How does a binder grip a surface where greasy side chains sit among charged and polar ones? This site on the bacterial DNA replication protein DnaC mixes them across strands and loops, so a partner must cover nonpolar surface while compensating the polar groups it takes out of water. The binder is a nanobody, with three variable loops (CDR1 to CDR3) on a supporting framework. All structures and outcomes here are computed, and none is measured.

Target sequence: MTIYTIDDLFVNKDPLVREIYAALVNAISDWEGVRFTPKKTSIHIDWRTSFAGIHPRKKYINLNIRTAAAIDSIRVIKQEQVSQNRFHNLICLNTVSDVDDELIGWLRDGYMLSQ

Starting nanobody: QVQLVESGGGLVQAGGSLRLSCAASGRTFSIKYMGWFRQAPGKERDIVAAIKLSDGSTYYADSVKGRFTISRDNAKNTVYLQMNSLKPEDTAVYYCNARSLDPRYGLFIFSWGQGTQVTVSS

This is the structural model for those sequences.
């Protein structure tokens, strides 16, 4: 049995990366049923299914959000259609202020899809 | 369907400046965003800057804010990256990127240039 911890994912990373993660948690952790599940290289955000993935890097976070329609934003750095009505959208978070109402809205869309 | 041609890379001393250009051709009407990514050896390709062609709004990675400026010339379908106060850590291959909406599938198509080398020596 392999056990991964949230703390392991922030080893050797700029402290700002943990602050961005904390802002994400503060923004959405009170949503009904939401869980943060650490994996080997990422933290999954789940309700009934996974709807987002947090990928810590040395100085920033890459956040993947699963949505029913492609996100139309300058902030999207990679996008993939994974099925007919499911898209993965990768968004780079460089500062705490990048966790804003727009981002939370996209996360909310993914959360509602995961039911 | 979109072709991107970069120019302006080269070797420069730390503290120096370079200006990169990227001209788009082909189905340019569908392009919503253009920008620059960079990749150093052994590293991932990271966003540097982007611009929304319709209104000129911009995005910058924190590592380049205040030093780099992206701008556009819509008449020429060209974007520029003015790179000032260059540091050795800016050394990378710089790729021009265009994001076009594909009306058939409702997703962005990411088009890439061939890349231009920027080398900053100390």
């Amino acid at each position: 049995m392999t056990i991964y911890t949230i703390d392991d994912l922030f080893v050797n990373k700029d402290p700002l990366v943990r602050e961005i993660y904390a802002a994400l948690v503060n923004a959405i952790s009170d949503w009904e049923g939401v869980r943060f599940t650490p994996k080997k290289t990422s933290i999954h955000i789940d309700w009934r299914t996974s709807f987002a993935g947090i990928h810590p890097r040395k100085k920033y976070i890459n956040l993947n959000i699963r949505t029913a329609a492609a996100i139309d934003s300058i902030r999207v750095i990679k996008q993939e259609q994974v099925s007919q009505n499911r898209f993965h959208n990768l968004i780079c978070l460089n500062t705490v202020s990048d966790v804003d109402d727009e981002l939370i809205g996209w996360l909310r869309d993914g959360y509602m899809l995961s039911q | 369907q979109v072709q991107l041609v970069e120019s302006g890379g080269g070797l420069v001393q730390a503290g120096g400046s370079l200006r990169l250009s990227c001209a788009a051709s082909g189905r340019t009407f569908s392009i919503k965003y253009m920008g620059w990514f960079r990749q150093a050896p052994g590293k991932e390709r990271d966003i540097v800057a982007a611009i929304k062609l319709s209104d000129g709004s911009t995005y910058y990675a924190d590592s380049v804010k205040g030093r780099f400026t992206i701008s556009r010339d819509n008449a020429k379908n060209t974007v520029y990256l003015q790179m000032n106060s260059l540091k050795p850590e800016d050394t990378a291959v710089y790729y021009c990127n265009a994001r076009s909406l594909d009306p058939r599938y409702g997703l962005f198509i990411f088009s890439w240039g061939q890349g231009t080398q920027v080398t900053v020596s100390s």

Residues are numbered sequentially along each chain, without an antibody numbering scheme. Each candidate is made from the running best, initially the starting nanobody, and compared with it.

## Candidate 1: F110H

F110H is predicted to be strongly affinity-reducing. In CDR3, the binder's Phe110 rests against target Ile77 and Lys78. Histidine is smaller and more polar, so it may cover their hydrocarbon portions poorly, although the variant cannot be placed reliably enough to check. The change is dropped.

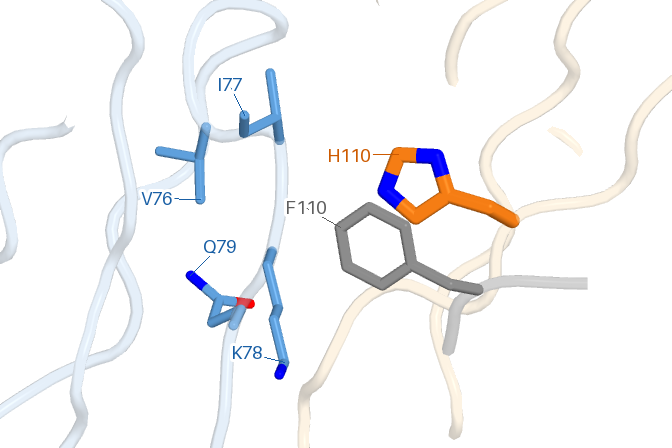
F110H beside target Ile77 and Lys78, with the old side chain gray, the new one orange and target residues blue. Throughout, dashed lines are the polar contacts of just the one model drawn; the text counts only contacts that most of the models share.

## Candidate 2: Y33V and F108N

With Y33V and F108N, binding is expected to fall sharply. The binder's Tyr33, in CDR1, hydrogen-bonds to target Asp72 and lies against Ser73 and Ile74. Its Phe108, in CDR3, touches target Asp72 and makes a backbone hydrogen bond to Gln79. Both rings disappear together and no dependable pose emerges, so the loss cannot be apportioned. Neither change is kept.

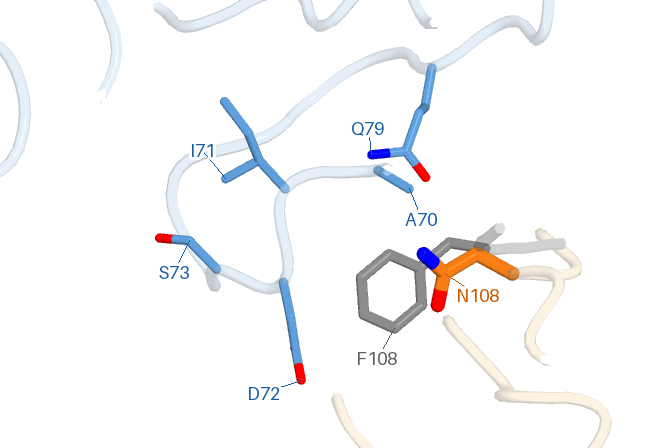
F108N near target Asp72 and Gln79, with the variant laid onto the earlier pose.

## Candidate 3: Y105K and F108L

The modelled effect of Y105K with F108L is greatly improved target engagement. Binder Leu108 keeps the backbone hydrogen bond to target Gln79 and now packs against Val76 and Gln79 instead of Asp72. Position 105, also in CDR3, only grazes target Gln81 and Phe87 before and after.

Trading a carboxylate neighbour for valine plausibly suits a nonpolar side chain, but neither change is tested alone, so the credit belongs to the pair. Both enter the running best.

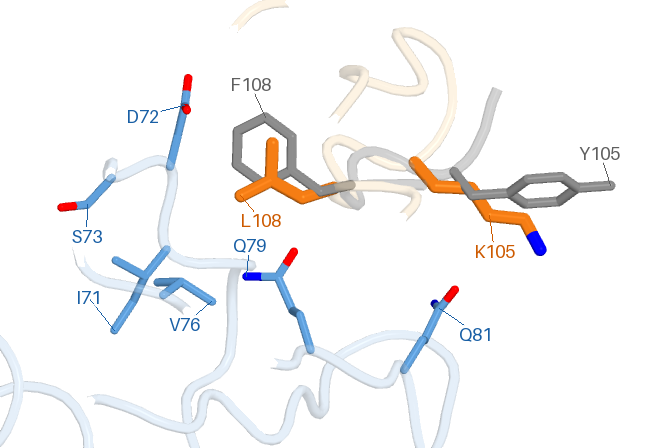
F108L and Y105K with target Asp72, Val76, Gln79 and Gln81.

## Candidate 4: L101K

For this binder, L101K is predicted to help binding. Leu101 in CDR3 has no steady contact with the target, whereas lysine reaches target Asp72 and forms a salt bridge. A long, positively charged side chain appears to put an idle position to use beside this acidic loop residue. The change is carried forward.

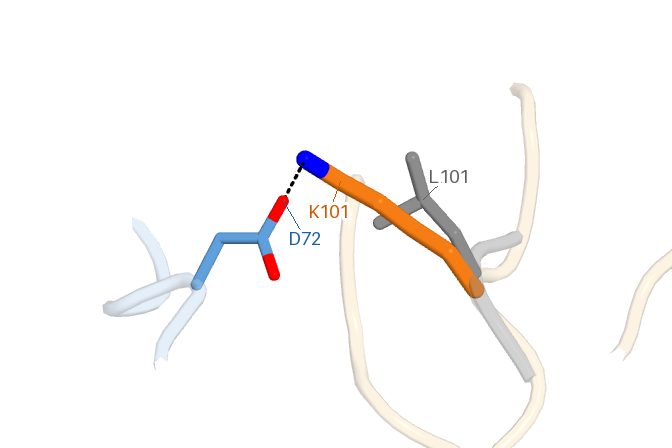
L101K with target Asp72.

## Candidate 5: K32D and L108I

The K32D and L108I mutant is classed as strongly affinity-reducing in the prediction. Binder Lys32, in CDR1, forms a salt bridge with target Asp72, while aspartate makes no lasting contact and may be repelled. Binder Ile108 lies along target Val76 through Gln79 but lacks leucine's backbone hydrogen bond to Gln79.

The pose also shifts. The framework gains contacts with target Lys59, Tyr60 and Asn94, but loses its packing against Ile77, salt bridge to Arg57 and hydrogen bond to Tyr60. Either change could be responsible, and both are dropped.

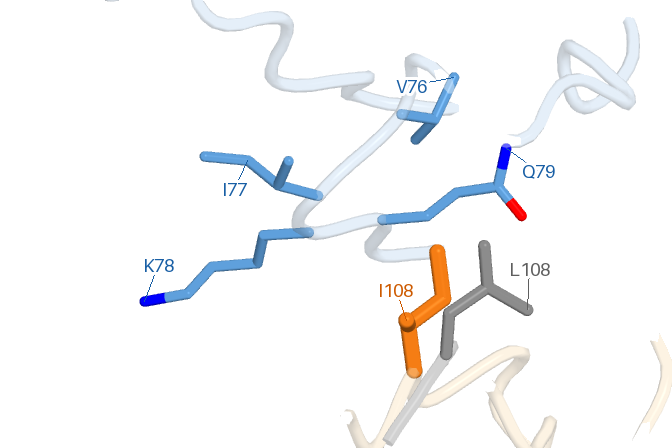
L108I with target Val76 through Gln79, with the old binder laid onto the new pose.

## Candidate 6: K105T

Once K105T is made, binding is expected to increase over the running best. Lysine and threonine at this CDR3 position both merely brush target Gln81 and Phe87. Threonine is shorter and uncharged, but the contacts do not explain the gain. Thr105 joins Lys101 and Leu108 in the running best.

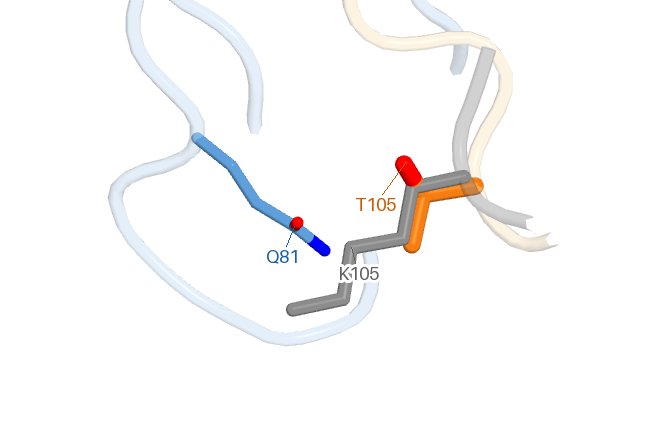
K105T with target Gln81.

## Candidate 7: L108R and F110L

L108R with F110L leaves predicted engagement greatly reduced. Binder Leu108 and Phe110 together cover the target from Val76 to Gln79. Arginine brings charge to this partly nonpolar stretch, and leucine offers less surface than phenylalanine. Either could hurt, and the variant's placement is too uncertain to show new contacts. The pair is discarded.

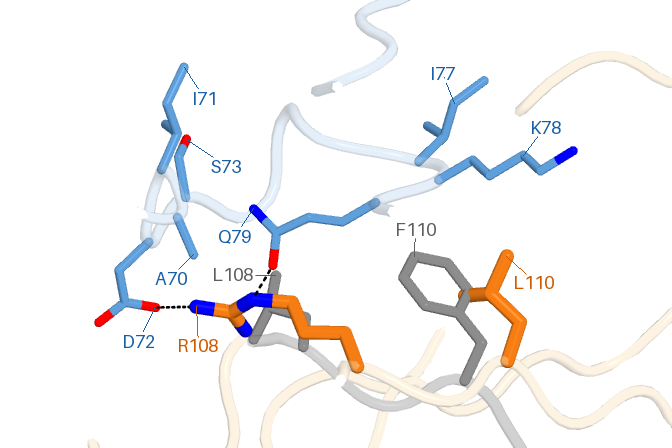
L108R and F110L with target Asp72, Ile77, Lys78 and Gln79.

## Candidate 8: K32H

K32H is computed to be roughly binding-neutral. In CDR1, histidine only skims target Asp72, giving up lysine's salt bridge, while binder Asp62 gains a contact with target Thr95. Perhaps the bridge is dispensable because binder Lys101 also pairs with that aspartate. The running best retains Lys32.

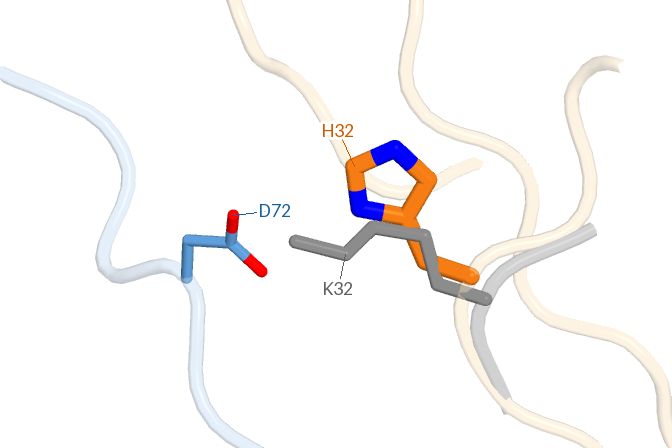
K32H with target Asp72.

## Candidate 9: Y33Q

The prediction classes Y33Q as strongly affinity-reducing. Binder Tyr33 combines a hydrogen bond to target Asp72 with packing against Ser73 and Ile74. Glutamine can form hydrogen bonds too, yet gives no trustworthy pose, suggesting that tyrosine's shape and reach matter. Tyr33 stays.

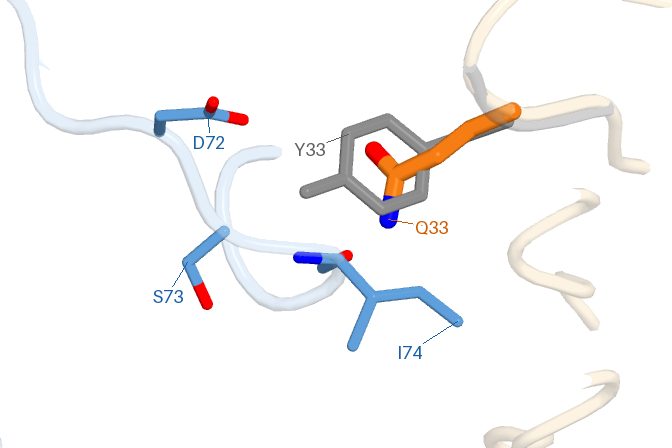
Y33Q near target Asp72, Ser73 and Ile74, with the variant laid onto the earlier pose.

## Candidate 10: K52W and Y59V

With K52W and Y59V, binding is expected to drop far below the running best. In CDR2, Lys52 has only a glancing contact with target Ile74, while Tyr59 leans on that isoleucine and hydrogen-bonds to target Asn94. Tryptophan may crowd the site, and valine's side chain cannot hydrogen-bond, but without a reliable pose the cause remains open. Neither is kept.

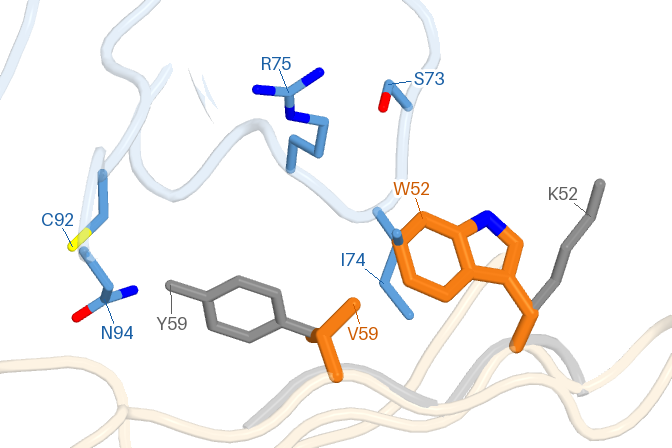
Y59V and K52W near target Ile74 and Asn94, with the variant laid onto the earlier pose.

## Candidate 11: K32Q

Modelled engagement after K32Q is comparable to the running best. Glutamine at this CDR1 position loses the salt bridge to target Asp72 and finds no steady partner. As with histidine, an attractive-looking contact seems to contribute little in this setting. The running best is unchanged.

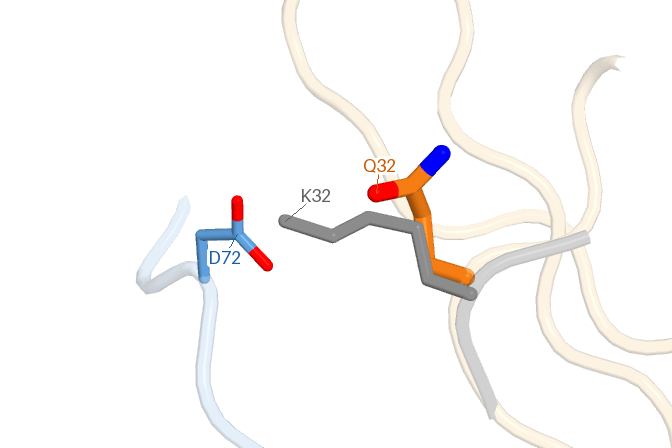
K32Q with target Asp72.

## Candidate 12: L108W

L108W is predicted to hinder binding severely. Binder Leu108 fits against target Val76 and Gln79, whereas the tryptophan variant cannot be positioned with confidence. Its double ring may be too bulky where the chains approach closely enough for a backbone hydrogen bond. Leu108 stays.

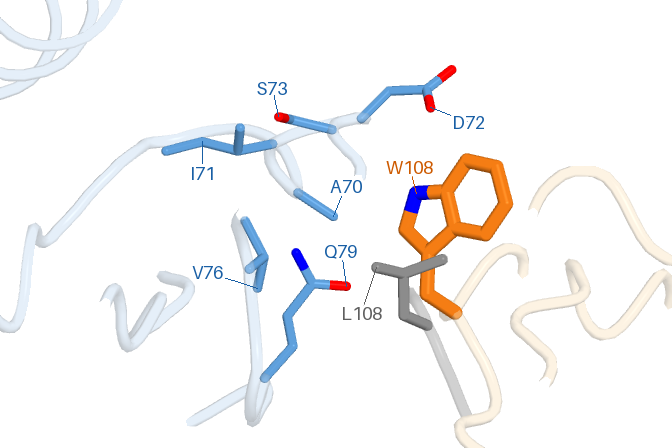
L108W with target Asp72, Val76 and Gln79.

## Candidate 13: Y33L and F110R

Together, Y33L and F110R are computed to be strongly affinity-reducing. Leucine lacks the hydroxyl that binder Tyr33 can offer target Asp72. Arginine would put a positive charge where binder Phe110 meets target Ile77 and the already positive Lys78. Both are plausible costs, but no reliable pose separates them. The pair is dropped.

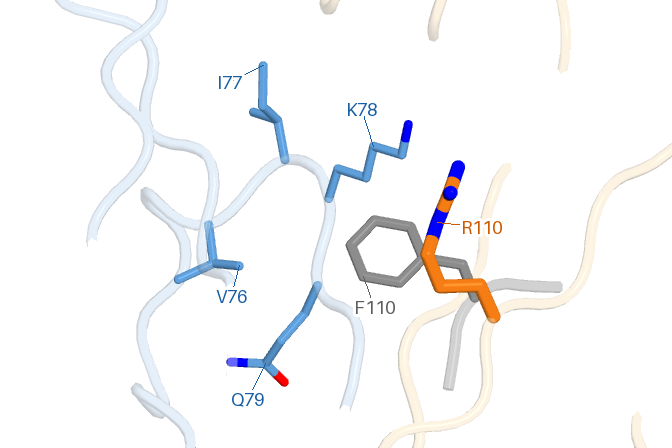
F110R near target Ile77 and Lys78, with the variant laid onto the earlier pose.

## Candidate 14: L107P

Once L107P is introduced, binding is expected to decrease steeply. In CDR3, Leu107 contacts target Gln79, Glu80, Gln81 and Phe87. Proline keeps all but Glu80, and neighbouring binder Leu108 loses its packing against target Val76 and Gln79. Proline's constrained backbone may reshape the loop, spreading the cost beyond its own position. Leu107 is retained.

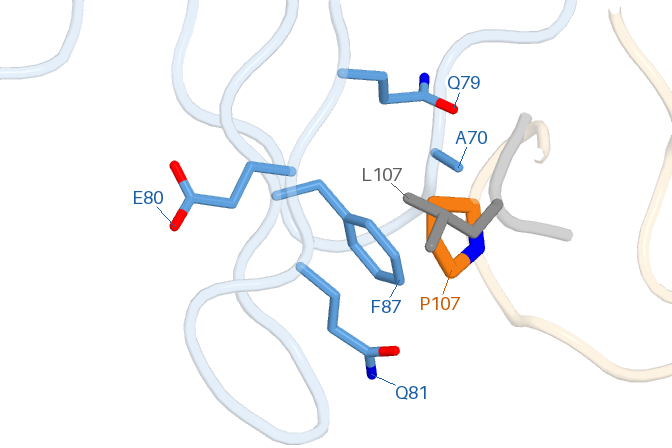
L107P with target Gln79, Glu80, Gln81 and Phe87.

## Candidate 15: T105S and L108W

The predicted effect of T105S with L108W is much weaker engagement. Binder Thr105 lightly touches target Gln81 and Phe87, and binder Leu108 sits against target Val76 and Gln79; the new contacts cannot be established. Because L108W alone does similar harm, it could account for the result, leaving serine's effect unknown. Neither is carried forward.

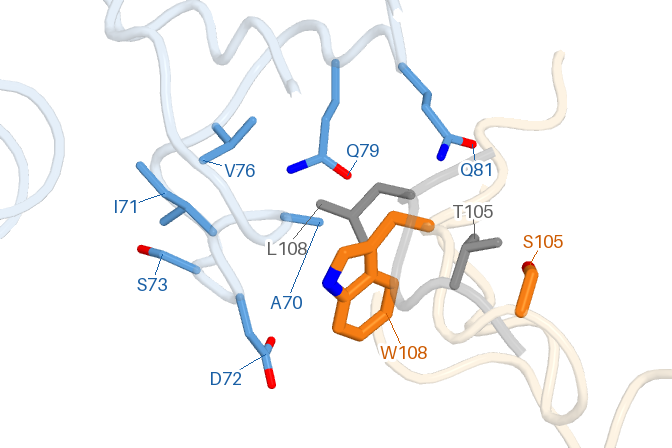
L108W and T105S with target Val76, Gln79 and Gln81.

## Candidate 16: Y33W

For this binder, Y33W is expected to hinder binding greatly. In CDR1, tryptophan still meets target Ile74 but loses tyrosine's Ser73 contact and hydrogen bond to Asp72. Elsewhere, binder Lys32 and Phe37 lose packing, binder Asp46 loses its hydrogen bond to target Tyr60, and binder Lys43 approaches the like-charged target Lys59. New packing by binder Glu44 and Arg99 apparently cannot compensate. An aromatic ring alone seems insufficient here, and Tyr33 stays.

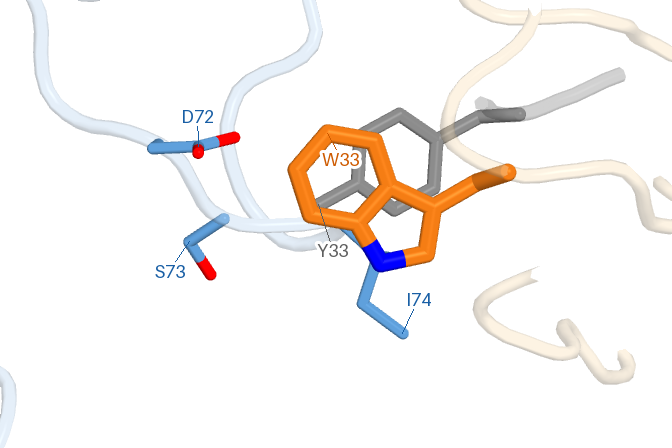
Y33W with target Asp72, Ser73 and Ile74.

## Candidate 17: Y59P

Y59P reduces modelled engagement relative to the running best. Proline at this CDR2 position preserves contact with target Ile74 but loses the hydrogen bond to Asn94. That loss may explain the decline, although proline's backbone constraints could contribute. The change is not kept.

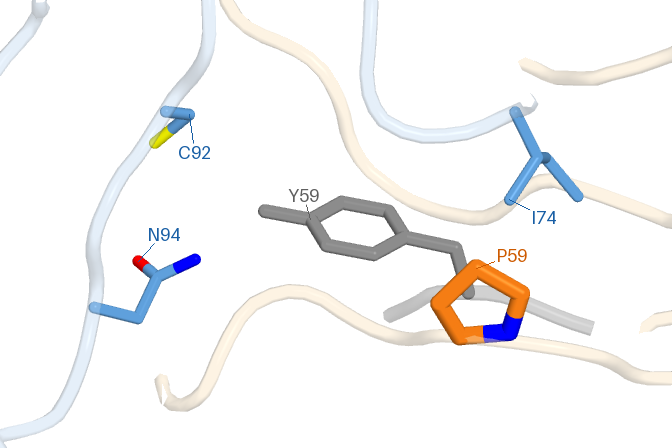
Y59P with target Ile74, Cys92 and Asn94.

## What this target wants from a binder

The overall best is candidate 6, which carries L101K, Y105T and F108L relative to the start. It is predicted to bind far better than the starting nanobody, and its interface is modelled with confidence.

Final sequence: QVQLVESGGGLVQAGGSLRLSCAASGRTFSIKYMGWFRQAPGKERDIVAAIKLSDGSTYYADSVKGRFTISRDNAKNTVYLQMNSLKPEDTAVYYCNARSKDPRTGLLIFSWGQGTQVTVSS

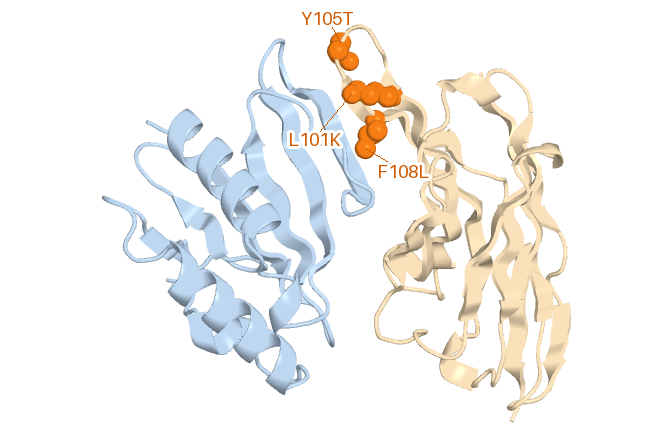
The final complex, with the target pale blue, the binder pale orange and the side chains changed by L101K, Y105T and F108L as orange spheres.

The predictions favor a nonpolar CDR3 face along target Val76 to Gln81 and Phe87, supplied by binder Leu107, Leu108 and Phe110. Around target Ile74, they favor binder Tyr33 and Tyr59, each combining packing with a hydrogen bond. They also favor lysine at binder position 101 to meet target Asp72. With that in place, binder position 32 tolerates histidine or glutamine. At binder position 105, threonine is preferred to lysine for reasons the contacts do not reveal.

The binder's Phe37 and Ile47 cover target Ile77, its Arg99 hydrogen-bonds to the target backbone, and its Glu44 and Asp46 engage target Arg57 and Tyr60, respectively. These positions are never varied, so their preferences remain untested.

On the binder, the predictions argue against glutamine or tryptophan at 33, proline at 59 or 107, tryptophan at 108 and histidine at 110. Aspartate at 32 and arginine at 108 or 110 also warrant caution, though each appears only alongside another change.